# Mutating a minibinder against a horseshoe crab oxidoreductase

The target is oxidoreductase HTATIP2-like isoform X3 from Limulus polyphemus.

Target sequence: MAMEATDKPPCSVFILGASGEVGQELLKAVSAEDKFSEIVLIGRRKIEEEPFTKYEQRIVDFEKIEDYGSAFQDLEIGFCCLGTTKGKAGADGFFKVDHDYVVNSAKVAKQHGCKHFIFVSSSGANHKSKILYHKTKGLAEEDLKEIGFDRLSVFRPGWLMERPVERLW

Starting minibinder: MTVRIVDTFRFSDGSARVRFGDRVVRLDSDGDPAALPAPPDDPDADWASELAALRNGEGVDLVIEIPATFAAFIAVLRAFVRSLPPR

Predicted starting complex, target first:
């Protein structure tokens, strides 16, 4: 049986940080598209599911993400919405989540089949900045560029720098 | 390699305008870049070629800066998701 040129296989996607506000809206957007036959949420804890959900959840320890390559296996498109705030995590905790977990997860994803990585950064991201938030996001962008994805897409929303402290992503 | 959105042009159907490098690209609400006519004064009516290149996996690093509201960012992100190729 031959496949038609327009009858392409559905594609697979993962979402890091699906529990945050951006991640939840992204999950809705991805779930609405029939072309995504496999949707995987990769995170540190399980979020509450609705019945008959289209997605699967895989739990990882970001401190040992190199041990979780199977969680990323053959997921060709990946969105990363990981993030926290300095107020909730302190300066070192912020860097760990917004840089280390991001970059290390991306490396594992690349090794296991991710071709297109989409990172939610922030306006003002600059690896030479003296402002921790801007520097952290900028360093993540620079390190993501070195990984060598077929495609790297970076979003820099400006409002995220001025959101109330209760926002998590 | 930096892409910046200077302005989010709101459409009643939720579509948005996205800047790629020096160019502003308009995403329609259904993900088909050719479905919306360019506004008469829109110098970036060449959205179809930019989105076709993205859809075909001709990789470029894209940096999309969105100074607008959370809702505008989500609209752009949703349009981006709809524009992704199946592979």
């Amino acid at each position: 049986m031959a496949m038609e040129a327009t009858d392409k296989p559905p594609c697979s996607v993962f979402i890091l940080g699906a529990s945050g506000e951006v991640g939840q809206e992204l999950l809705k957007a991805v779930s609405a598209e029939d072309k995504f036959s496999e949707i995987v949420l990769i995170g540190r804890r399980k979020i509450e599911e609705e019945p008959f959900t289209k997605y699967e959840q895989r739990i990882v320890d970001f401190e040992k993400i190199e041990d979780y390559g199977s969680a990323f296996q053959d997921l060709e498109i990946g969105f990363c919405c990981l993030g926290t705030t300095k107020g909730k995590a302190g300066a070192d905790g912020f860097f760990k989540v917004d840089h280390d977990y991001v970059v290390n997860s991306a490396k594992v994803a690349k090794q296991h089949g991710c071709k297109h990585f989409i990172f939610v950064s922030s306006s003002g991201a600059n690896h030479k900045s003296k402002i921790l938030y801007h520097k952290t996001k900028g360093l993540a962008e620079e390190d993501l560029k070195e990984i060598g994805f077929d495609r790297l897409s970076v979003f820099r929303p400006g409002w995220l720098m001025e959101r109330p402290v209760e926002r998590l992503w | 390699m930096t892409v910046r959105i200077v302005d989010t042009f709101r459409f009643s159907d939720g579509s948005a305008r996205v800047r790629f490098g020096d160019r502003v690209v308009r995403l329609d609400s259904d993900g088909d870049p050719a479905a919306l006519p360019a506004p008469p004064d829109d110098p970036d009516a060449d959205w179809a070629s930019e989105l076709a290149a993205l859809r075909n996996g001709e990789g470029v690093d894209l940096v999309i800066e969105i100074p607008a509201t959370f809702a505008a960012f989500i609209a752009v992100l949703r349009a981006f998701v709809r524009s992704l190729p199946p592979r």

All structures and effects here were computed, not measured, with each outcome drawn from comparing how predicted interfaces scored.

## Strand 4 and its surroundings

The first variant changed binder Val63 to Thr and Pro67 to Arg, and it came out ahead in the prediction. In strand 4, Thr63 lay against target Val154 and Arg156 as valine had, while Arg67 reached target Leu160. Binder Ala68 gained backbone hydrogen bonds with target Gly158 and Leu160, and binder Asp61 bonded to the backbone of target Leu152. Removing proline may have let the strand pair further, though neither mutation was tested alone. This variant became the parent, the design on which further mutations were made.

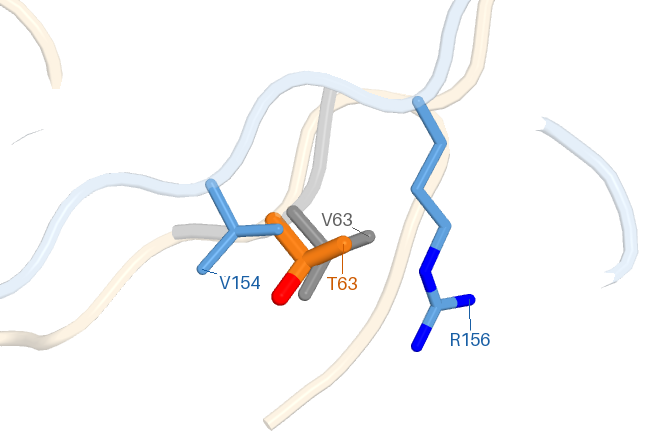
Val63 to Thr beside target Val154 and Arg156, with the old side chain gray, the new one orange and target residues blue. Here and below, any dashes link polar atoms that lie close in one sampled model; the description keeps to bonds found in a majority of the models.

Mutating binder Pro33 to Ile and Ser83 to Val left the score about level. Loop position 33 had no lasting contact with the target, and position 83, in helix 2, only grazed target Lys35 with either side chain. The parent was kept.

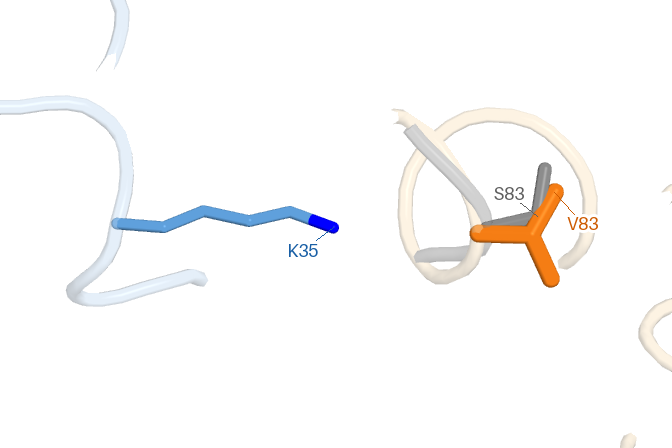
Ser83 to Val near target Lys35.

With binder Arg67 to His and Arg82 to Asn, the predicted effect was neutral. His67 traded target Leu160 for contact with target Gly158 and a hydrogen bond to target Ser123. In helix 2, Asn82 gave up the salt bridge to target Glu33 but kept the backbone hydrogen bond to target Lys35. Either the changes offset each other or neither mattered much, and the parent stood.

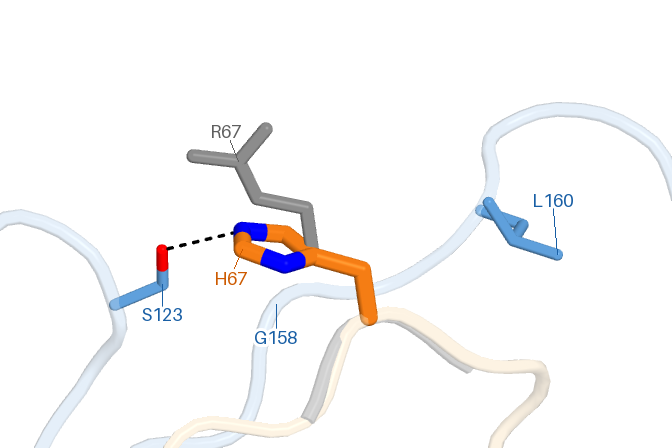
Arg67 to His among target Ser123, Gly158 and Leu160.

## Helix 2 and nearby loops

Binder Thr69 to Trp, together with Arg82 to Thr, was far inferior by the score. The variant could not be placed reliably on the target, so there were no new contacts to read. Thr69 had sat in a loop at the edge of target Trp159 and Leu160. Tryptophan may have crowded that spot, or β-branched threonine may have strained helix 2.

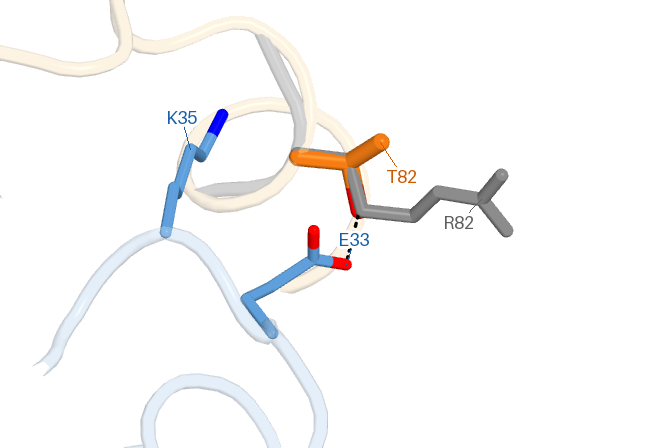
Arg82 to Thr with target Glu33 and Lys35.

When binder Val81 went to Glu and Arg82 to Trp, the modelled interaction got much weaker, again without a trustworthy arrangement. In the parent, Val81 nestled against target Ala29, Val30, Phe36 and Phe79. Burying a carboxylate among such nonpolar groups is usually costly, although the tryptophan could have contributed.

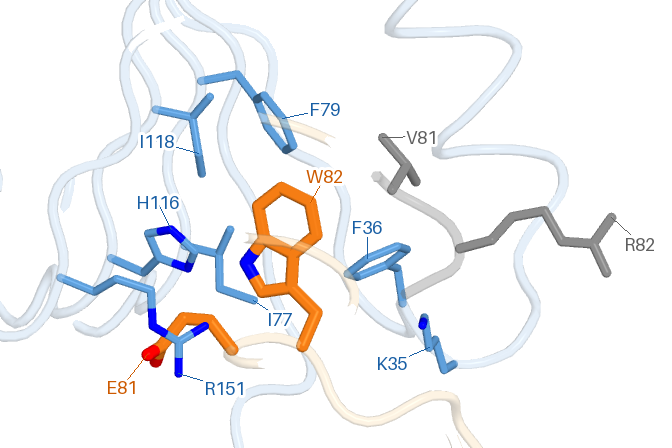
Val81 to Glu and Arg82 to Trp, laid onto the parent's pose, near target Lys35, Phe36, Phe79 and His116.

Changing binder Asn56 to Ala and Val81 to Trp had a negative predicted effect. Position 56, in helix 1, stayed clear of the target. Trp81 reached target Val13 but lost target Ala29. Elsewhere, binder Phe9 and Phe80 picked up contacts while binder Glu65 stopped resting on target Ser123. The large ring probably shifted the fit, and the added contacts brought no net benefit.

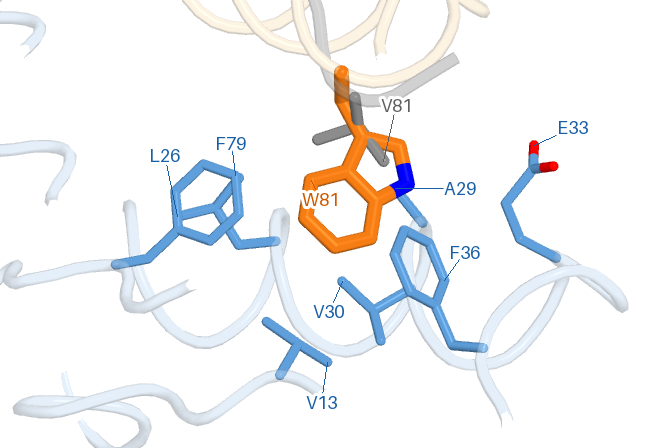
Val81 to Trp among target Val13, Ala29, Val30, Phe36 and Phe79.

The variant with binder Gly57 to Pro and Arg82 to Glu scored much like the parent. Pro57, in helix 1, merely brushed target Arg151. Glu82 put a negative charge beside target Glu33 while keeping the backbone bond to target Lys35. Tolerance of this charge reversal suggested that the salt bridge contributed little.

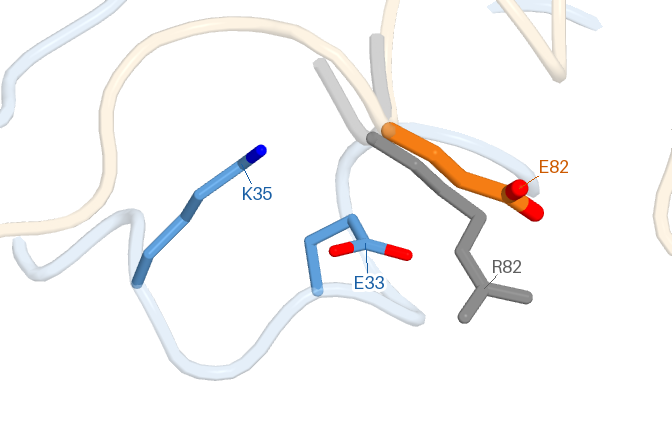
Arg82 to Glu beside target Glu33 and Lys35.

Binder Ile74 to Lys and Pro85 to Tyr came out behind in the prediction. In helix 2, Lys74 leaned on target Glu25 as isoleucine had, forming no salt bridge despite the opposite charges. Loop residue Tyr85 only skimmed target Cys11, Lys35 and His116, and binder Glu65 lost its packing against target Ser123. These contacts did not single out a cause.

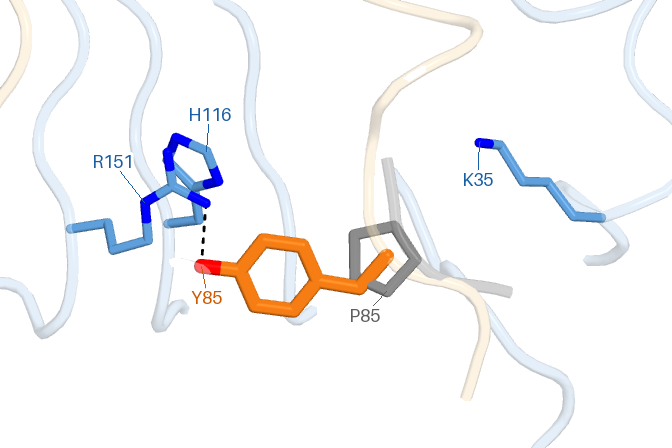
Pro85 to Tyr near target Lys35, His116 and Arg151.

Replacing binder Arg55 with Ala and Arg82 with Lys made no appreciable difference to the score. Position 55, in helix 1, lost a marginal contact with target Arg151, while Lys82 reproduced arginine's contacts, including the salt bridge to target Glu33. The parent remained the first variant.

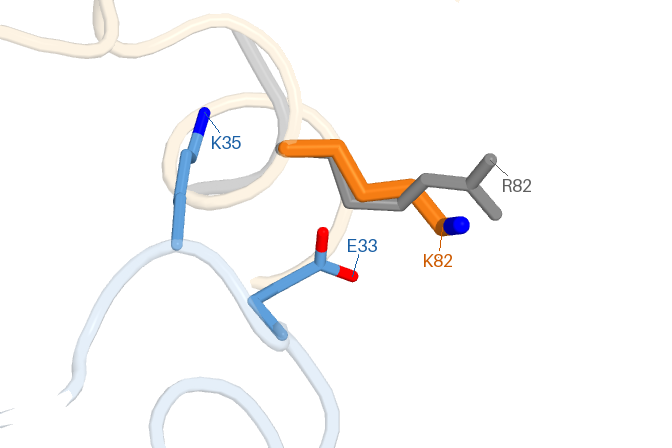
Arg82 to Lys with target Glu33 and Lys35.

For binder Gly59 to Asn with Val81 to Tyr, the predicted effect was strongly negative. No dependable complex emerged. Tyrosine may have fitted poorly in valine's nonpolar niche, but the even larger tryptophan had done less harm. Losing the flexible loop glycine near target Asp150 may therefore have mattered too.

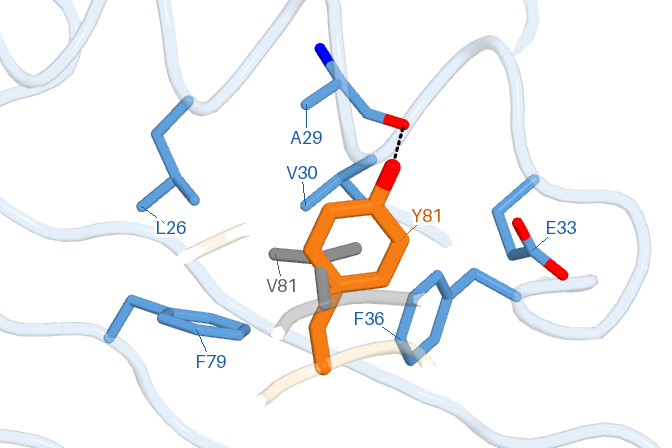
Val81 to Tyr among target Ala29, Val30, Phe36 and Phe79.

## The strand's flanking loops and the chain ends

With binder Val60 to Lys and Asp61 to Gln, the modelled interaction got stronger. Lys60, in the loop entering strand 4, formed a backbone hydrogen bond with target Leu152. Gln61 gave up aspartate's hydrogen bond to that residue and lay against target Lys145, while binder Gly59 gained a backbone bond to target Arg151. The pair seemed to extend the strand pairing, and both mutations entered the parent.

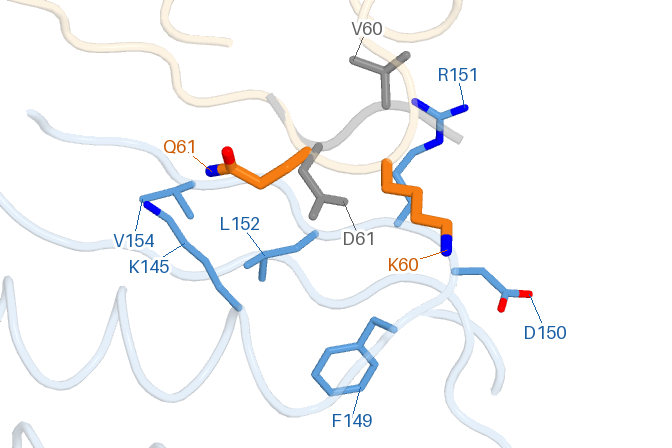
Val60 to Lys and Asp61 to Gln beside target Lys145, Arg151 and Leu152.

Binder Thr69 to Ser plus Arg87 to Asp proved superior by the score. Both positions remained peripheral, with Ser69 grazing target Trp159 and the terminal Asp87 grazing target Pro9 and Cys11. The new packing appeared elsewhere, between binder Ile66 and target Arg156 and between binder Leu84 and target Ile77. The binder may have settled more closely, though the contacts did not show why. This variant became the parent.

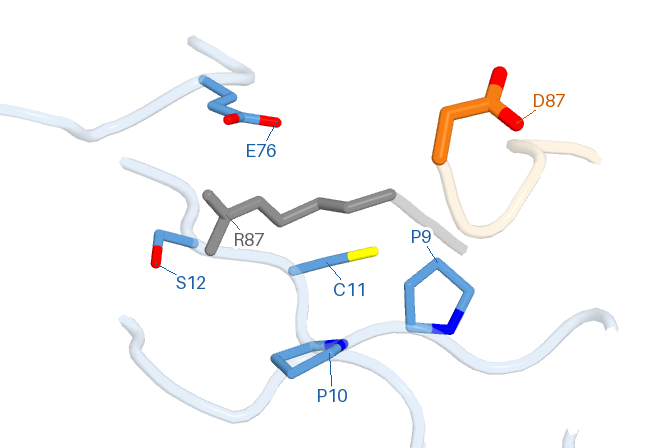
Arg87 to Asp near target Pro9, Pro10 and Cys11.

Mutating binder Val3 to Tyr and Pro86 to His gave a design that was inferior by the score. Both loop residues gained contacts, Tyr3 with target Arg163 and His86 with target His116 and Arg151, and binder Arg67 bonded to target Ser123. However, binder Ile66 lost its packing on target Arg156 and Pro157, as did binder Arg55 on target Arg151. Gains at the rim apparently did not repay a looser center.

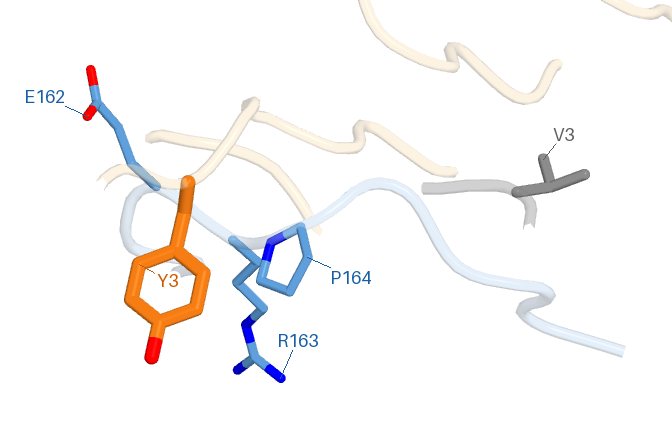
Val3 to Tyr, with the old binder laid onto the new pose, near target Glu162, Arg163 and Pro164.

The combination of binder Gly59 to Asp and Val81 to Ile weakened the modelled interaction. Asp59 lost the backbone bond to target Arg151, although binder Gly57 made one instead. Packing of binder Arg55 on target Arg151 and of binder Gln61 on target Leu152 also disappeared. Ile81, just one carbon larger than valine, lost target Ala29 as tryptophan had. Either site could have been responsible.

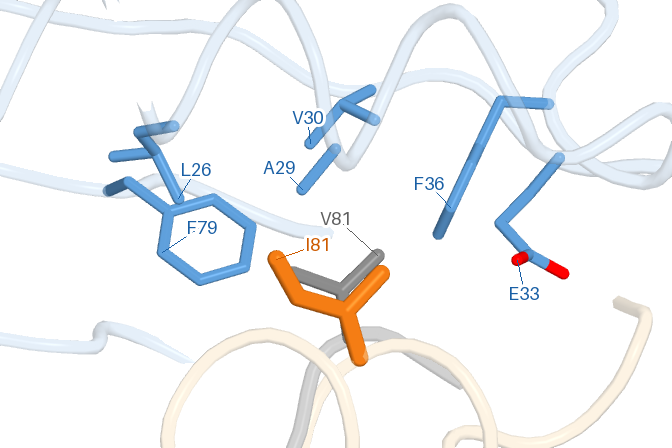
Val81 to Ile among target Ala29, Val30, Phe36 and Phe79.

## The core of strand and helix

Binder Leu62 to Ile and Ile74 to Leu fell behind the parent in the prediction. Ile62 kept strand 4's backbone bonds with target Leu152 and Val154 and added contact with target Ser153, while Leu74 still met target Glu25. Binder Arg82 lost its salt bridge and packing with target Glu33, but that bridge had seemed dispensable earlier, so the decline was not well explained.

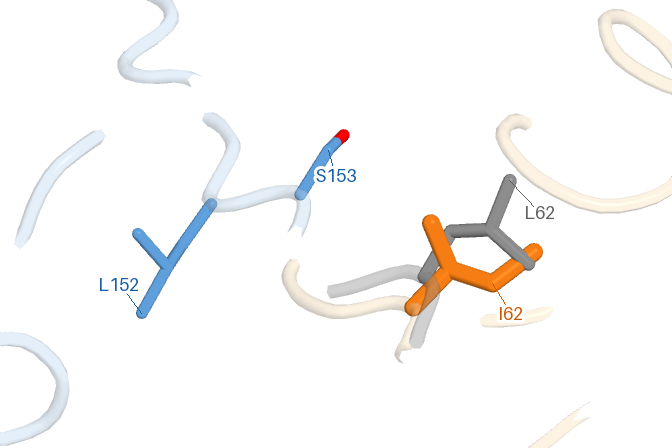
Leu62 to Ile beside target Leu152 and Ser153.

Pairing binder Lys60 to Val with Leu62 to Ile also had a negative predicted effect. Val60 retained the backbone bond with target Leu152, so that bond did not require lysine. Ile62 again touched target Ser153, while binder Ile66 lost its packing on target Arg156 and Pro157. Two declines with Ile62 hinted that β-branching fitted poorly there, though it was never tested alone.

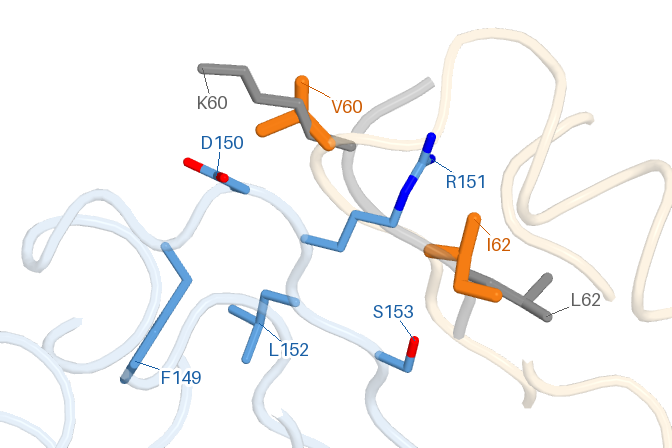
Lys60 to Val and Leu62 to Ile along target Arg151, Leu152 and Ser153.

After binder Ile66 to Val and Phe80 to Tyr, the modelled interaction got weaker. Val66 kept its backbone bonds but no longer packed against target Phe155, Arg156 or Pro157. In helix 2, Tyr80 made hydrogen bonds to target His116 and Ser153, while binder Leu84 lost target Ile77 and binder Arg55 eased off target Arg151. The new polar bonds probably could not offset the lost packing.

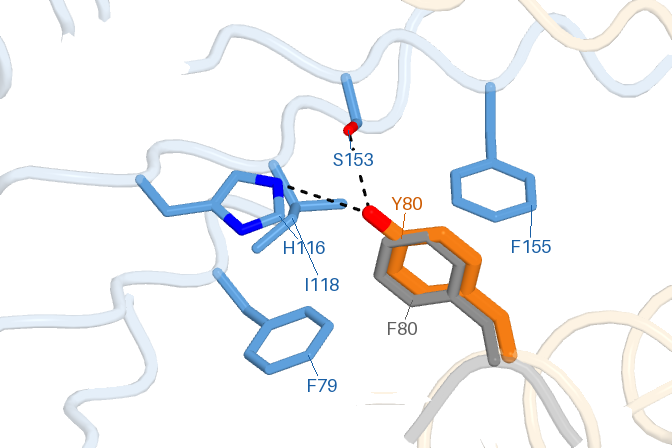
Phe80 to Tyr among target Phe79, His116, Ile118, Ser153 and Phe155.

Binder Ile66 to Tyr with Leu84 to Glu came out far behind in the prediction. Tyr66 kept its backbone bonds and its contact with target Pro157, but lost its packing on target Phe155 and Arg156. Glu84, just past helix 2, gained a hydrogen bond to target His116 while abandoning target Phe36, Ile77 and Phe79. Binder Arg55 also lost its backbone bond to target Arg151. Disrupting two nonpolar contact sites at once plausibly explained the large drop.

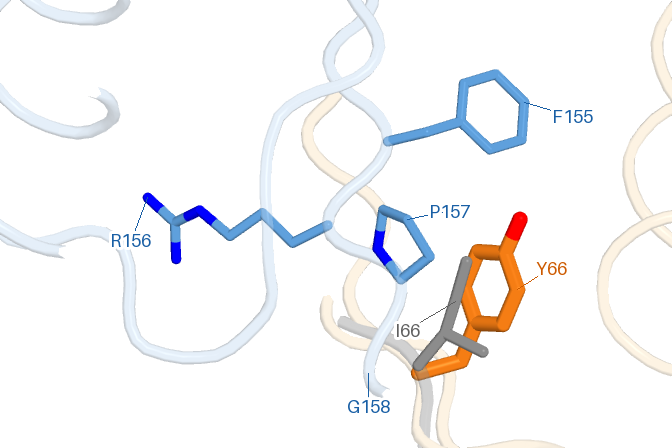
Ile66 to Tyr beside target Phe155, Arg156, Pro157 and Gly158.

## The whole interface

The best design carried Lys60, Gln61, Thr63, Arg67, Ser69 and Asp87. It was far superior to the start by the score, and its interface was predicted with confidence.

Final minibinder: MTVRIVDTFRFSDGSARVRFGDRVVRLDSDGDPAALPAPPDDPDADWASELAALRNGEGKQLTIEIRASFAAFIAVLRAFVRSLPPD

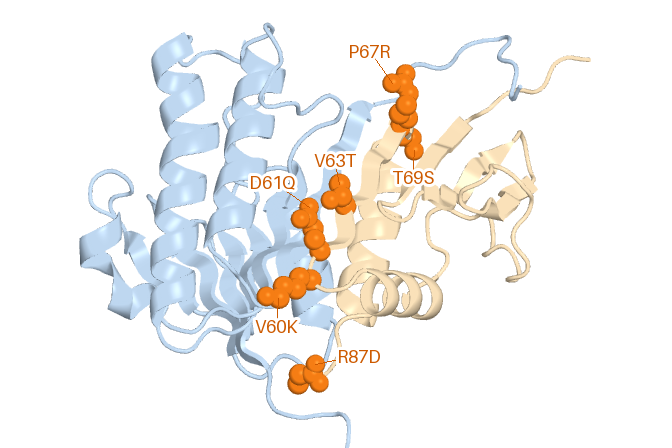
The final complex, with the target pale blue, the binder pale orange and side chains that differ from the start as orange spheres.

The predictions favored a long run of backbone pairing, with binder residues 60, 62, 64, 66 and 68 hydrogen-bonded along the target from Leu152 to Leu160. The favored strand had Leu62, Ile66 against target Phe155 and Pro157, and no proline at 67, where arginine and histidine both served. Binder Glu65 supplied a salt bridge to target Arg156 but was never varied.

Beside the strand, the models favored a nonpolar helix face. Binder Phe70 and Phe73 covered target Val22 and Trp159, and binder Val76, Leu77 and Phe80 gathered on target Phe155; of these, only Phe80 was varied. Small, nonpolar Val81 and the hydrophobic Leu84 covered the patch around target Phe36 and Phe79. Position 82 was more permissive, accepting Lys, Asn or Glu.

The predictions argued against bulk or charge at 81, charge at 84, a smaller or aromatic residue at 66, and replacing Gly59, Leu62 or Ile74. Because mutations came in pairs, each of these cautions is an inference. Overall, the predictions favored extending the backbone pairing while keeping the nonpolar fit intact, and extra contacts rarely helped when that fit loosened.